# Fitting a nanobody to Acinetobacter thioredoxin

This site on Acinetobacter thioredoxin poses a mixed chemical problem. Its loops set a tryptophan and other nonpolar groups beside polar side chains, an acidic residue and exposed backbone. A binder has to cover the greasy surfaces without stranding polar groups away from water or a hydrogen-bond partner.

Target sequence: MNTVTEYNENNFQDFEHHSGLAVIRFYAHWCTPCVQSKPTFIRLAQQSSNNIKFGQVNIDQSPILTQRYQIYGLPSILFFDHGQIVKRMTGLLTLQQYIQTLEQLELRSEVDSNLNDHQA

Starting nanobody: EVQLVESGGGVVQPGGSLRLSCAASGFTFGDYAMYWYRQAAGIERELIASIDTVGITYYVDSVKGRFTISRDNSENTMYLQMNSLRAEDTGLYYCAKLKVEYTPNVVRFLPGGRVWGQGTLVTVSS

Modelled complex:
């Protein structure tokens, strides 16, 4: 079962080095929509491919990461592909919005891989 | 004008207790999460506890189980009950309010960061 890993400034390189799709939420315990949205994010992780990495960052414990990724609202959801941000969304998302976004990113990744295959 | 005024600091022996208060004015207190920070000499302020509008609390590990944050919205006051105090708890304690806009779907950060009180000093020494 896919799990949501807690990241901070000491272990975030493990998230950045993931070679596929990864999804991370920035949150705070005092953020009511963050609390409301957590079960949905966990459900997404549980039903997603084990190839997709899921994580979260508490902004109060990781101010450098929060500034580096320019987090100006909570919750913030960042989608990574091969360590690069490819999508960001802010606020409450439904499970269907998460699924649609991941499906679009998976299709984009497959197209990019096929284009790279013609390189000698 | 938003104001936060801390009180209740003092000198206490290790193992002792103090109760800090943060009196708030100039905003609708019950609509905002509130925070306690502390600053030891030579160190940046650190968040130690928070309480949101529905009573969900957060504590850093070093104070968990010893400190209790609470709020009384009818008195526009936040409290920090500090028990089993240790020498490393010595510092200047600040209450804070983030400058944010709450909506049902998102909490947006506003320019200017945080509103701080003036701080109240806690000294734990034998």
């Amino acid at each position: 079962m896919n799990t949501v890993t807690e990241y901070n400034e000491n272990n975030f390189q493990d998230f950045e080095h993931h070679s596929g799709l990864a999804v991370i939420r920035f949150y705070a315990h005092w953020c009511t929509p963050c609390v409301q949205s957590k079960p949905t994010f966990i459900r997404l992780a549980q039903q997603s491919s084990n190839n997709i990495k899921f994580g979260q960052v508490n902004i109060d414990q990781s101010p450098i990461l929060t500034q580096r990724y320019q987090i100006y609202g909570l919750p913030s959801i960042l989608f990574f592909d091969h360590g690069q941000i490819v999508k960001r969304m802010t606020g409450l998302l439904t499970l269907q919005q998460y699924i649609q976004t991941l499906e679009q990113l998976e299709l984009r990744s497959e197209v990019d891989s096929n284009l790279n295959d013609h390189q000698a | 004008e938003v104001q936060l005024v801390e009180s209740g600091g003092g000198v206490v022996q290790p193992g002792g207790s103090l109760r800090l208060s943060c009196a708030a004015s100039g905003f609708t207190f019950g609509d905002y999460a509130m925070y306690w920070y502390r600053q030891a000499a030579g160190i940046e302020r650190e968040l130690i506890a928070s309480i949101d509008t529905v009573g969900i609390t957060y504590y850093v590990d070093s104070v968990k189980g010893r400190f209790t944050i609470s709020r009384d919205n009818s008195e526009n006051t936040m409290y920090l009950q500090m028990n089993s105090l240790r020498a490393e708890d010595t510092g200047l304690y600040y209450c804070a309010k983030l400058k944010v806009e709450y909506t049902p779907n998102v909490v947006r950060f506003l320019p200017g960061g945080r509103v701080w009180g003036q701080g109240t000093l806690v000294t734990v020494s034998s």

All structures and binding outcomes here are computed, and none is measured. Numbering runs sequentially along each chain rather than by an antibody scheme, and residues belong to the binder unless marked as the target's.

In the starting model, the CDR3 loop forms backbone-to-backbone hydrogen bonds from N105, V107 and F109 to target L92, L74 and Y72, respectively. Y35 and L98 rest against target W30, Y58 meets target H29 and Q61, and framework L47 touches target D60. Each trial alters the parent sequence, meaning the best design so far.

## Trial 1: V107I and R108D

In CDR3, V107 lies against target P33 and bonds to the backbone of target L74, while R108 grazes target Y72 and G73. Compared with the parent sequence, the binder carrying V107I and R108D shows a predicted loss of affinity. No reliable complex emerges, so the cause could be added bulk, the reversed charge or both.

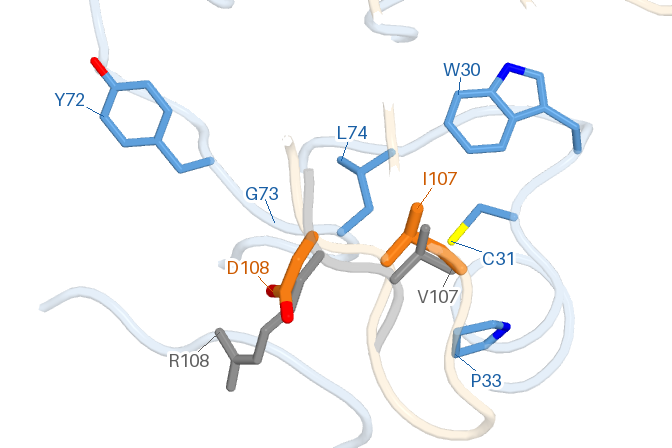
V107I and R108D near target P33, Y72 and L74, with old side chains gray, new ones orange and target residues blue. The close-ups each come from a single predicted structure, whose polar contacts are dashed; the text counts only contacts that most of the models share.

## Trial 2: Y35V and Y58Q

Y35 in CDR1 contacts target W30, and Y58 in CDR2 touches target H29 and hydrogen-bonds to target Q61. Removing both rings through Y35V and Y58Q is predicted to weaken binding. The new contacts are uncertain, but neither replacement offers tyrosine's broad, flat surface, which may matter at either position.

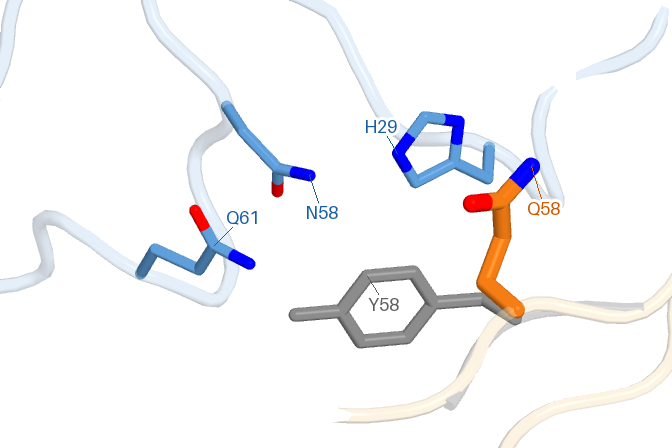
Y58Q, overlaid on the parent pose, near target H29, N58 and Q61.

## Trial 3: A33F, Y35V and Y58H

A33 in CDR1 only brushes target W30, while Y35 rests on it and Y58 spans target H29 and Q61. Per the model, A33F, Y35V and Y58H together probably impair recognition. The variant has no dependable placement. New rings at 33 and 58 apparently cannot stand in for the two tyrosines.

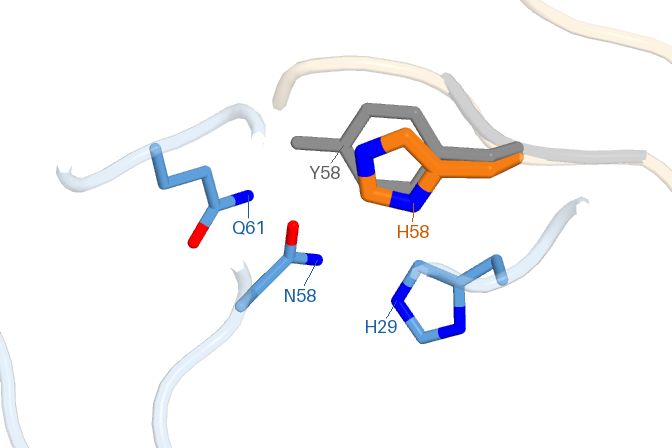
Y58H, overlaid on the parent pose, beside target H29, N58 and Q61.

## Trial 4: D52Y, V106M and V107T

D52 in CDR2 skims target H29, W30 and T32. In CDR3, V106 covers target G73 and G91, and V107 meets target P33. In predicted binding, the D52Y, V106M and V107T variant is impaired, and its geometry is unresolved. Threonine keeps valine's shape but brings a hydroxyl to a nonpolar contact, and the two larger side chains may add crowding.

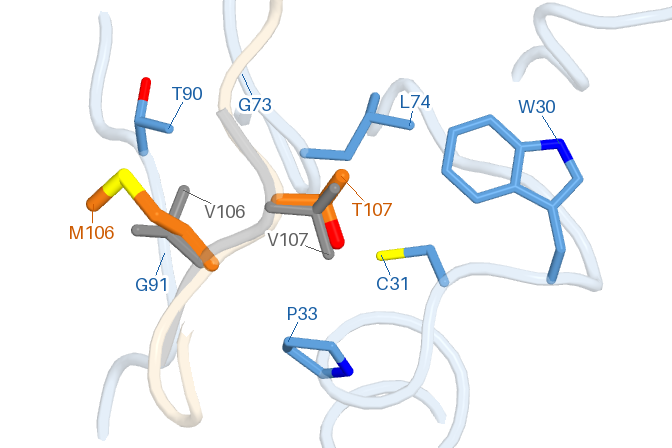
V107T and V106M with target P33, G73, L74 and G91.

## Trial 5: Y35G and T103Y

Y35 leans on target W30, whereas T103 in CDR3 hardly reaches target P33. Introduced into the parent sequence, Y35G and T103Y loosen modelled binding. No clear bound arrangement results. Glycine removes the side chain and frees the backbone, so it could cost both contact and local stability, though T103Y may contribute.

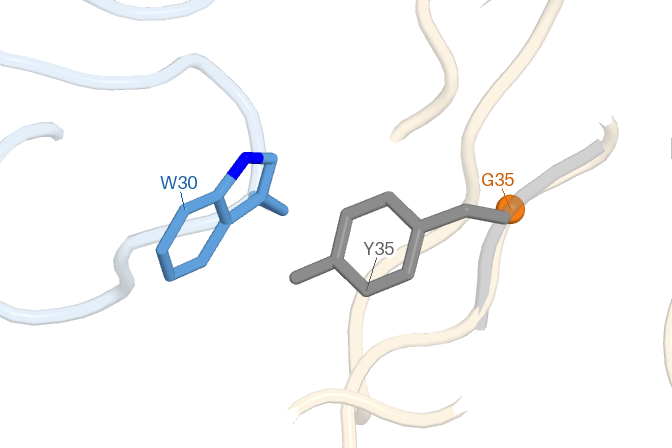
Y35G, overlaid on the parent pose, next to target W30.

## Trial 6: Y58R and F109Y

Y58 contacts target H29 and Q61, while F109 in CDR3 nestles among target I59, I71, Y72 and L74. The predicted effect of Y58R and F109Y on binding is negative. The model cannot place this variant with certainty. A hydroxyl may be costly in the nonpolar patch around position 109, and flexible arginine may substitute poorly for the ring at 58.

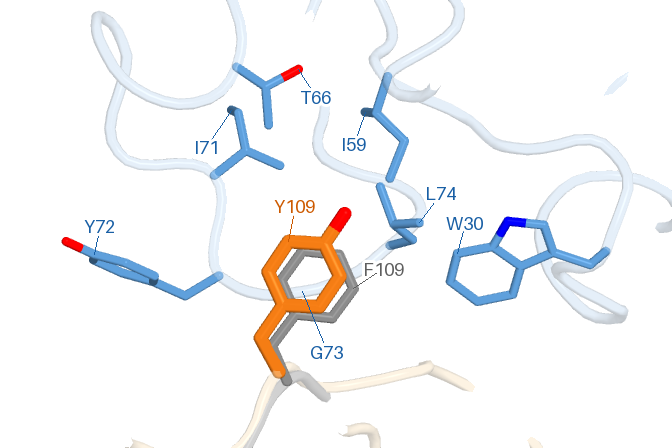
F109Y among target I59, T66, I71, Y72 and L74.

## Trial 7: S50A and F109R

S50 in CDR2 makes marginal contact with target W30, and F109 occupies the patch around target I71 and L74. Relative to the parent sequence, the binder with S50A and F109R loses predicted affinity. Its contacts cannot be assigned. Burying arginine's charge among hydrocarbons is a plausible penalty, although the lost serine hydroxyl is not tested separately.

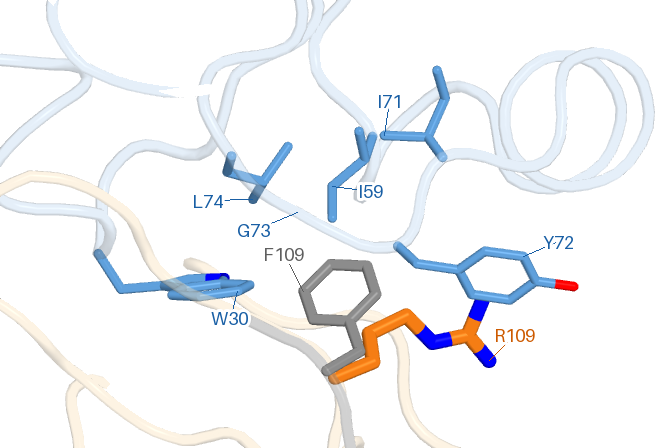
F109R with target I59, I71, Y72 and L74.

## Trial 8: Y35N and S50M

Y35 and S50 both reach target W30, the serine only faintly. The paired changes Y35N and S50M are expected to weaken binding, and they yield no trustworthy structure. Valine, glycine and asparagine at 35 have now all accompanied losses, which suggests that the ring is useful, though none has been tried alone.

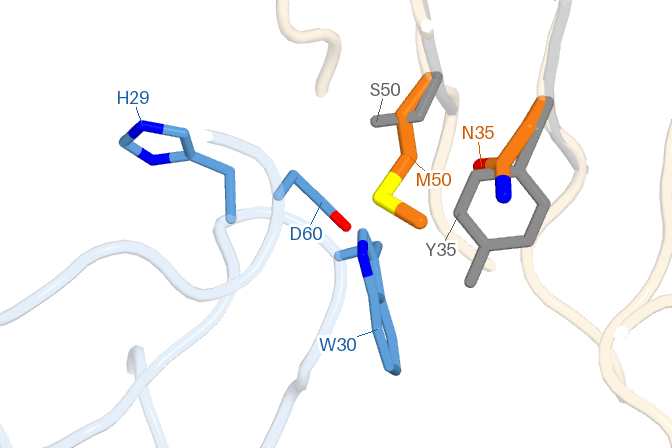
S50M and Y35N, overlaid on the parent pose, near target H29, W30 and D60.

## Trial 9: T103S, N105M and F109Y

Within CDR3, T103 grazes target P33, N105 lies against target L92 and pairs with its backbone, and F109 fills the nonpolar patch. According to the model, T103S, N105M and F109Y probably impair recognition. The binding geometry is unclear. F109Y is shared with trial 6, again casting suspicion on its hydroxyl without isolating it.

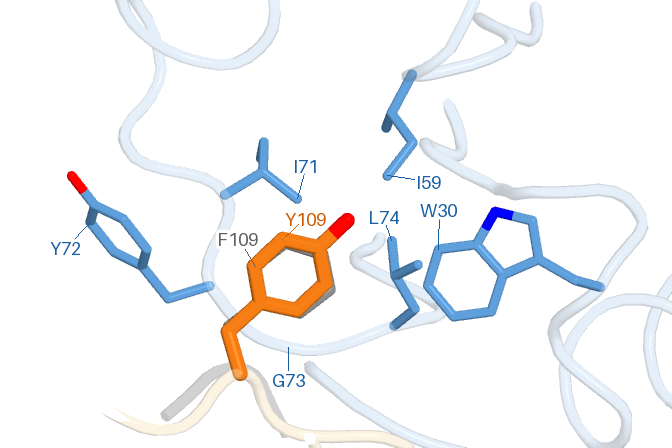
F109Y beside target W30, I59, I71, Y72 and L74.

## Trial 10: T57I and F109I

T57 in CDR2 has no consistent target contact, while F109 touches target I59, I71, Y72 and L74. In predicted binding, the T57I and F109I variant is improved, and it becomes the parent sequence.

I109 keeps only the packing and backbone bond with target Y72, and I57 still lacks a steady partner. Elsewhere, I56 gains contact with target H29, and V100 with target W30. The binder may settle differently, but the contacts do not reveal which change is responsible.

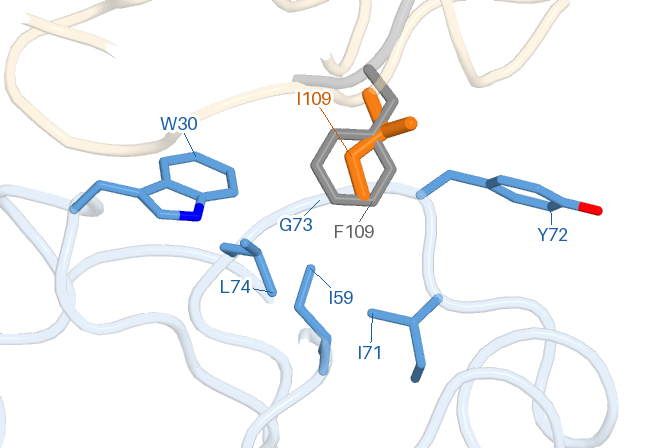
F109I among target I59, I71, Y72 and L74.

## Trial 11: A33Y and Y58S

A33 now sits against target W30, and Y58 against target Q61. Built into the parent sequence, A33Y and Y58S greatly loosen predicted binding, leaving no credible pose. Tyrosine may be too large where alanine already reaches the target, as phenylalanine may be in trial 3. Serine also gives up most of the side chain at 58.

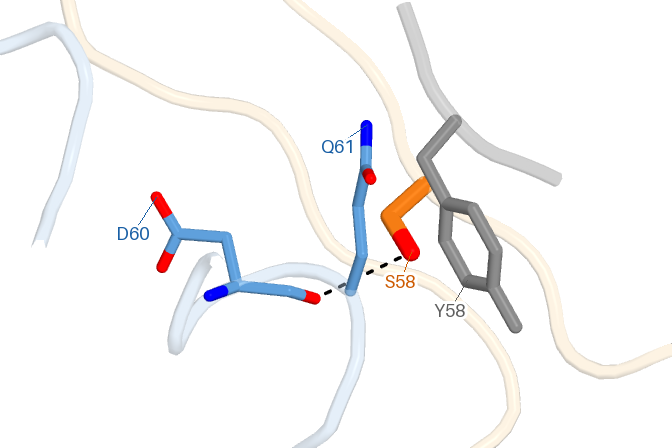
Y58S near target D60 and Q61.

## Trial 12: S50R and L98K

S50 lightly touches target D60, and L98 in CDR3 lies against target W30. The computed effect of S50R and L98K on binding is strongly negative. Arginine near an aspartate might suggest a salt bridge, but no reliable structure supports one. Crowding at 50 or a charge at leucine's nonpolar contact could explain the loss.

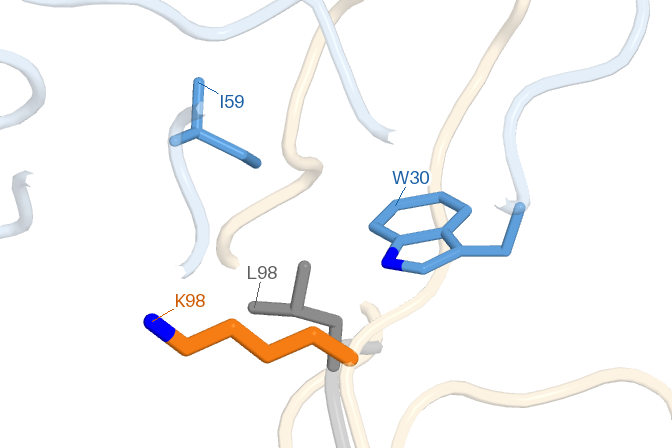
L98K, overlaid on the parent pose, with target W30 and I59.

## Trial 13: V106L and V107L

V106 contacts target G73, L74 and G91. V107 fits against target W30, C31 and P33 while bonding to the backbone of target L74. Against the parent sequence, the binder carrying V106L and V107L shows a large predicted loss of affinity.

Its placement is undetermined. Both changes preserve hydrophobicity, so shape is the likelier issue. Leucine reaches farther and lacks valine's branch next to the backbone, which could disturb the close pairing of the two chains.

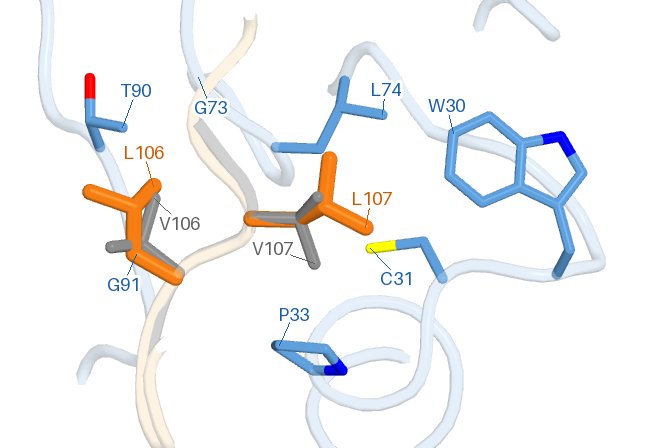
V107L and V106L with target W30, C31, P33, G73, L74 and G91.

## Trial 14: T53P, V54L and Y102R

T53 in CDR2 and Y102 in CDR3 scarcely reach target W30, and V54 in CDR2 has no regular partner. The combination of T53P, V54L and Y102R is predicted to strengthen binding greatly, and all three changes carry forward.

P53 now rests on target W30, L54 reaches target H29, and R102 hydrogen-bonds to the backbone of target W30. Proline suits aromatic faces and restrains a loop, leucine adds reach, and arginine is a good donor to backbone carbonyls. Each could help, but their shares are unknown.

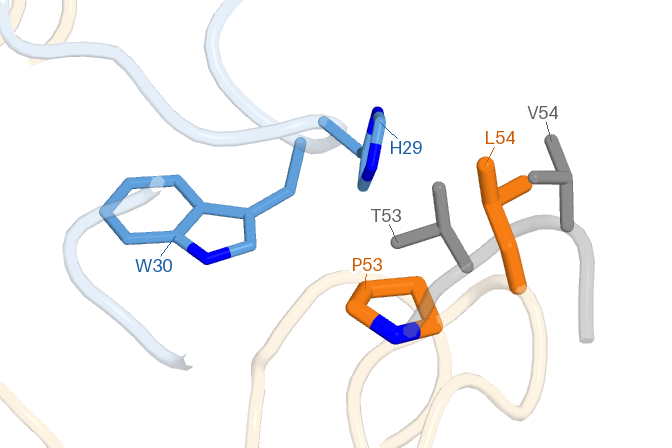
T53P and V54L beside target H29 and W30.

## Trial 15: D52R and P53L

In CDR2, D52 sits near the likewise negative target D60, and P53 contacts target W30. Per the model, D52R and P53L probably impair recognition severely. No convincing complex forms. Reversing the charge looks attractive on paper, but any benefit may be outweighed by arginine's bulk or the loss of proline's shape.

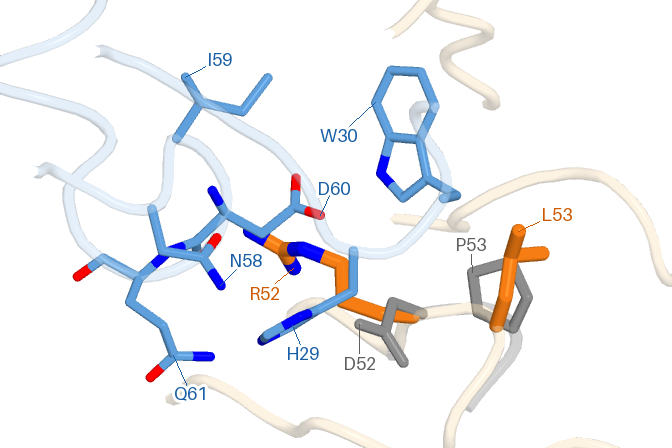
D52R and P53L, overlaid on the parent pose, near target H29, W30 and D60.

## Trial 16: I109F and R114Y

I109 touches target Y72 and bonds to its backbone, while R114, also in CDR3, makes no persistent contact. In modelled binding, the I109F and R114Y variant is improved, and it becomes the parent sequence.

The restored F109 keeps the backbone bond and contacts target I71, Y72 and L74. Y114 finds no steady partner, and V106 loses contact with target G73. Fuller coverage of the patch may help, yet the opposite swap accompanies a gain in trial 10. The companion changes or the altered surroundings may therefore matter as much.

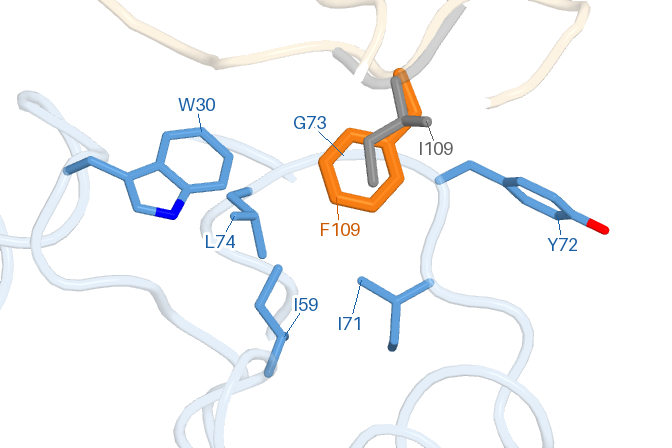
I109F among target I59, I71, Y72 and L74.

## Trial 17: Y32N, P53T and F109V

Y32 in CDR1 has no stable contact, P53 rests on target W30, and F109 meets target I71, Y72 and L74. Placed in the parent sequence, Y32N, P53T and F109V sharply loosen predicted binding.

N32 remains unengaged, T53 merely grazes target W30, and V109 retains only the backbone bond to target Y72. I57 loses a backbone hydrogen bond to target Q61, and Y58 loses contact with target P63. Meanwhile, Y35 gains packing with target D60, V106 regains target G73, and D52 is no longer close to target D60. These apparent benefits seem too small to offset the lost contacts.

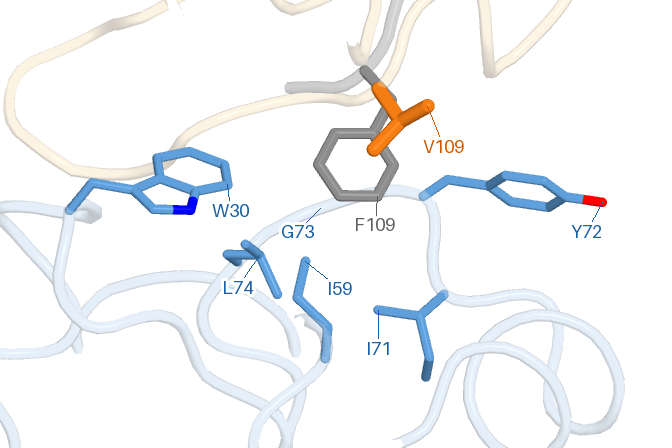
F109V with target I59, I71, Y72 and L74.

## The resulting design

The best design comes from trial 16 and carries T53P, V54L, T57I, Y102R and R114Y, with position 109 back to phenylalanine. It is predicted to bind far better than the starting nanobody, and its interface is modelled with confidence.

Final sequence: EVQLVESGGGVVQPGGSLRLSCAASGFTFGDYAMYWYRQAAGIERELIASIDPLGIIYYVDSVKGRFTISRDNSENTMYLQMNSLRAEDTGLYYCAKLKVERTPNVVRFLPGGYVWGQGTLVTVSS

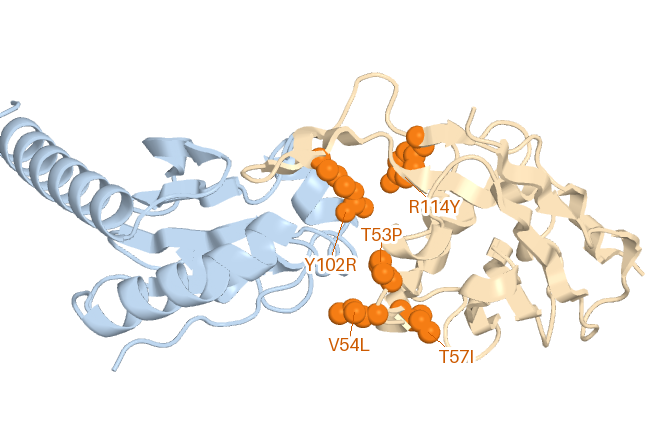
The whole final complex, with the target pale blue, the binder pale orange and side chains that differ from the start as orange spheres.

## What this target wants from a binder

The predictions favor a close, largely nonpolar surround for target W30, with small A33, cyclic P53 and aliphatic L98, plus R102 bonding to its backbone. Nearby, hydrophobic L54 and I56 cover target H29, and the I57 backbone bonds to target Q61. Tyrosine is favored at 35, where it ends up hydrogen-bonded to target D60, and at 58, where it meets target Q61 and P63.

Along CDR3, they favor keeping the backbone bonds from 105, 107 and 109 to target L92, L74 and Y72. Compact valines suit 106 and 107, and a sizeable hydrophobe, phenylalanine or isoleucine, suits 109.

They disfavor bulk at 33, 50 and 52, longer side chains at 106 and 107, polar or charged groups at 98, 107 and 109, and replacement of Y35, P53 or Y58. Because every trial combines changes, these preferences remain inferences about individual positions.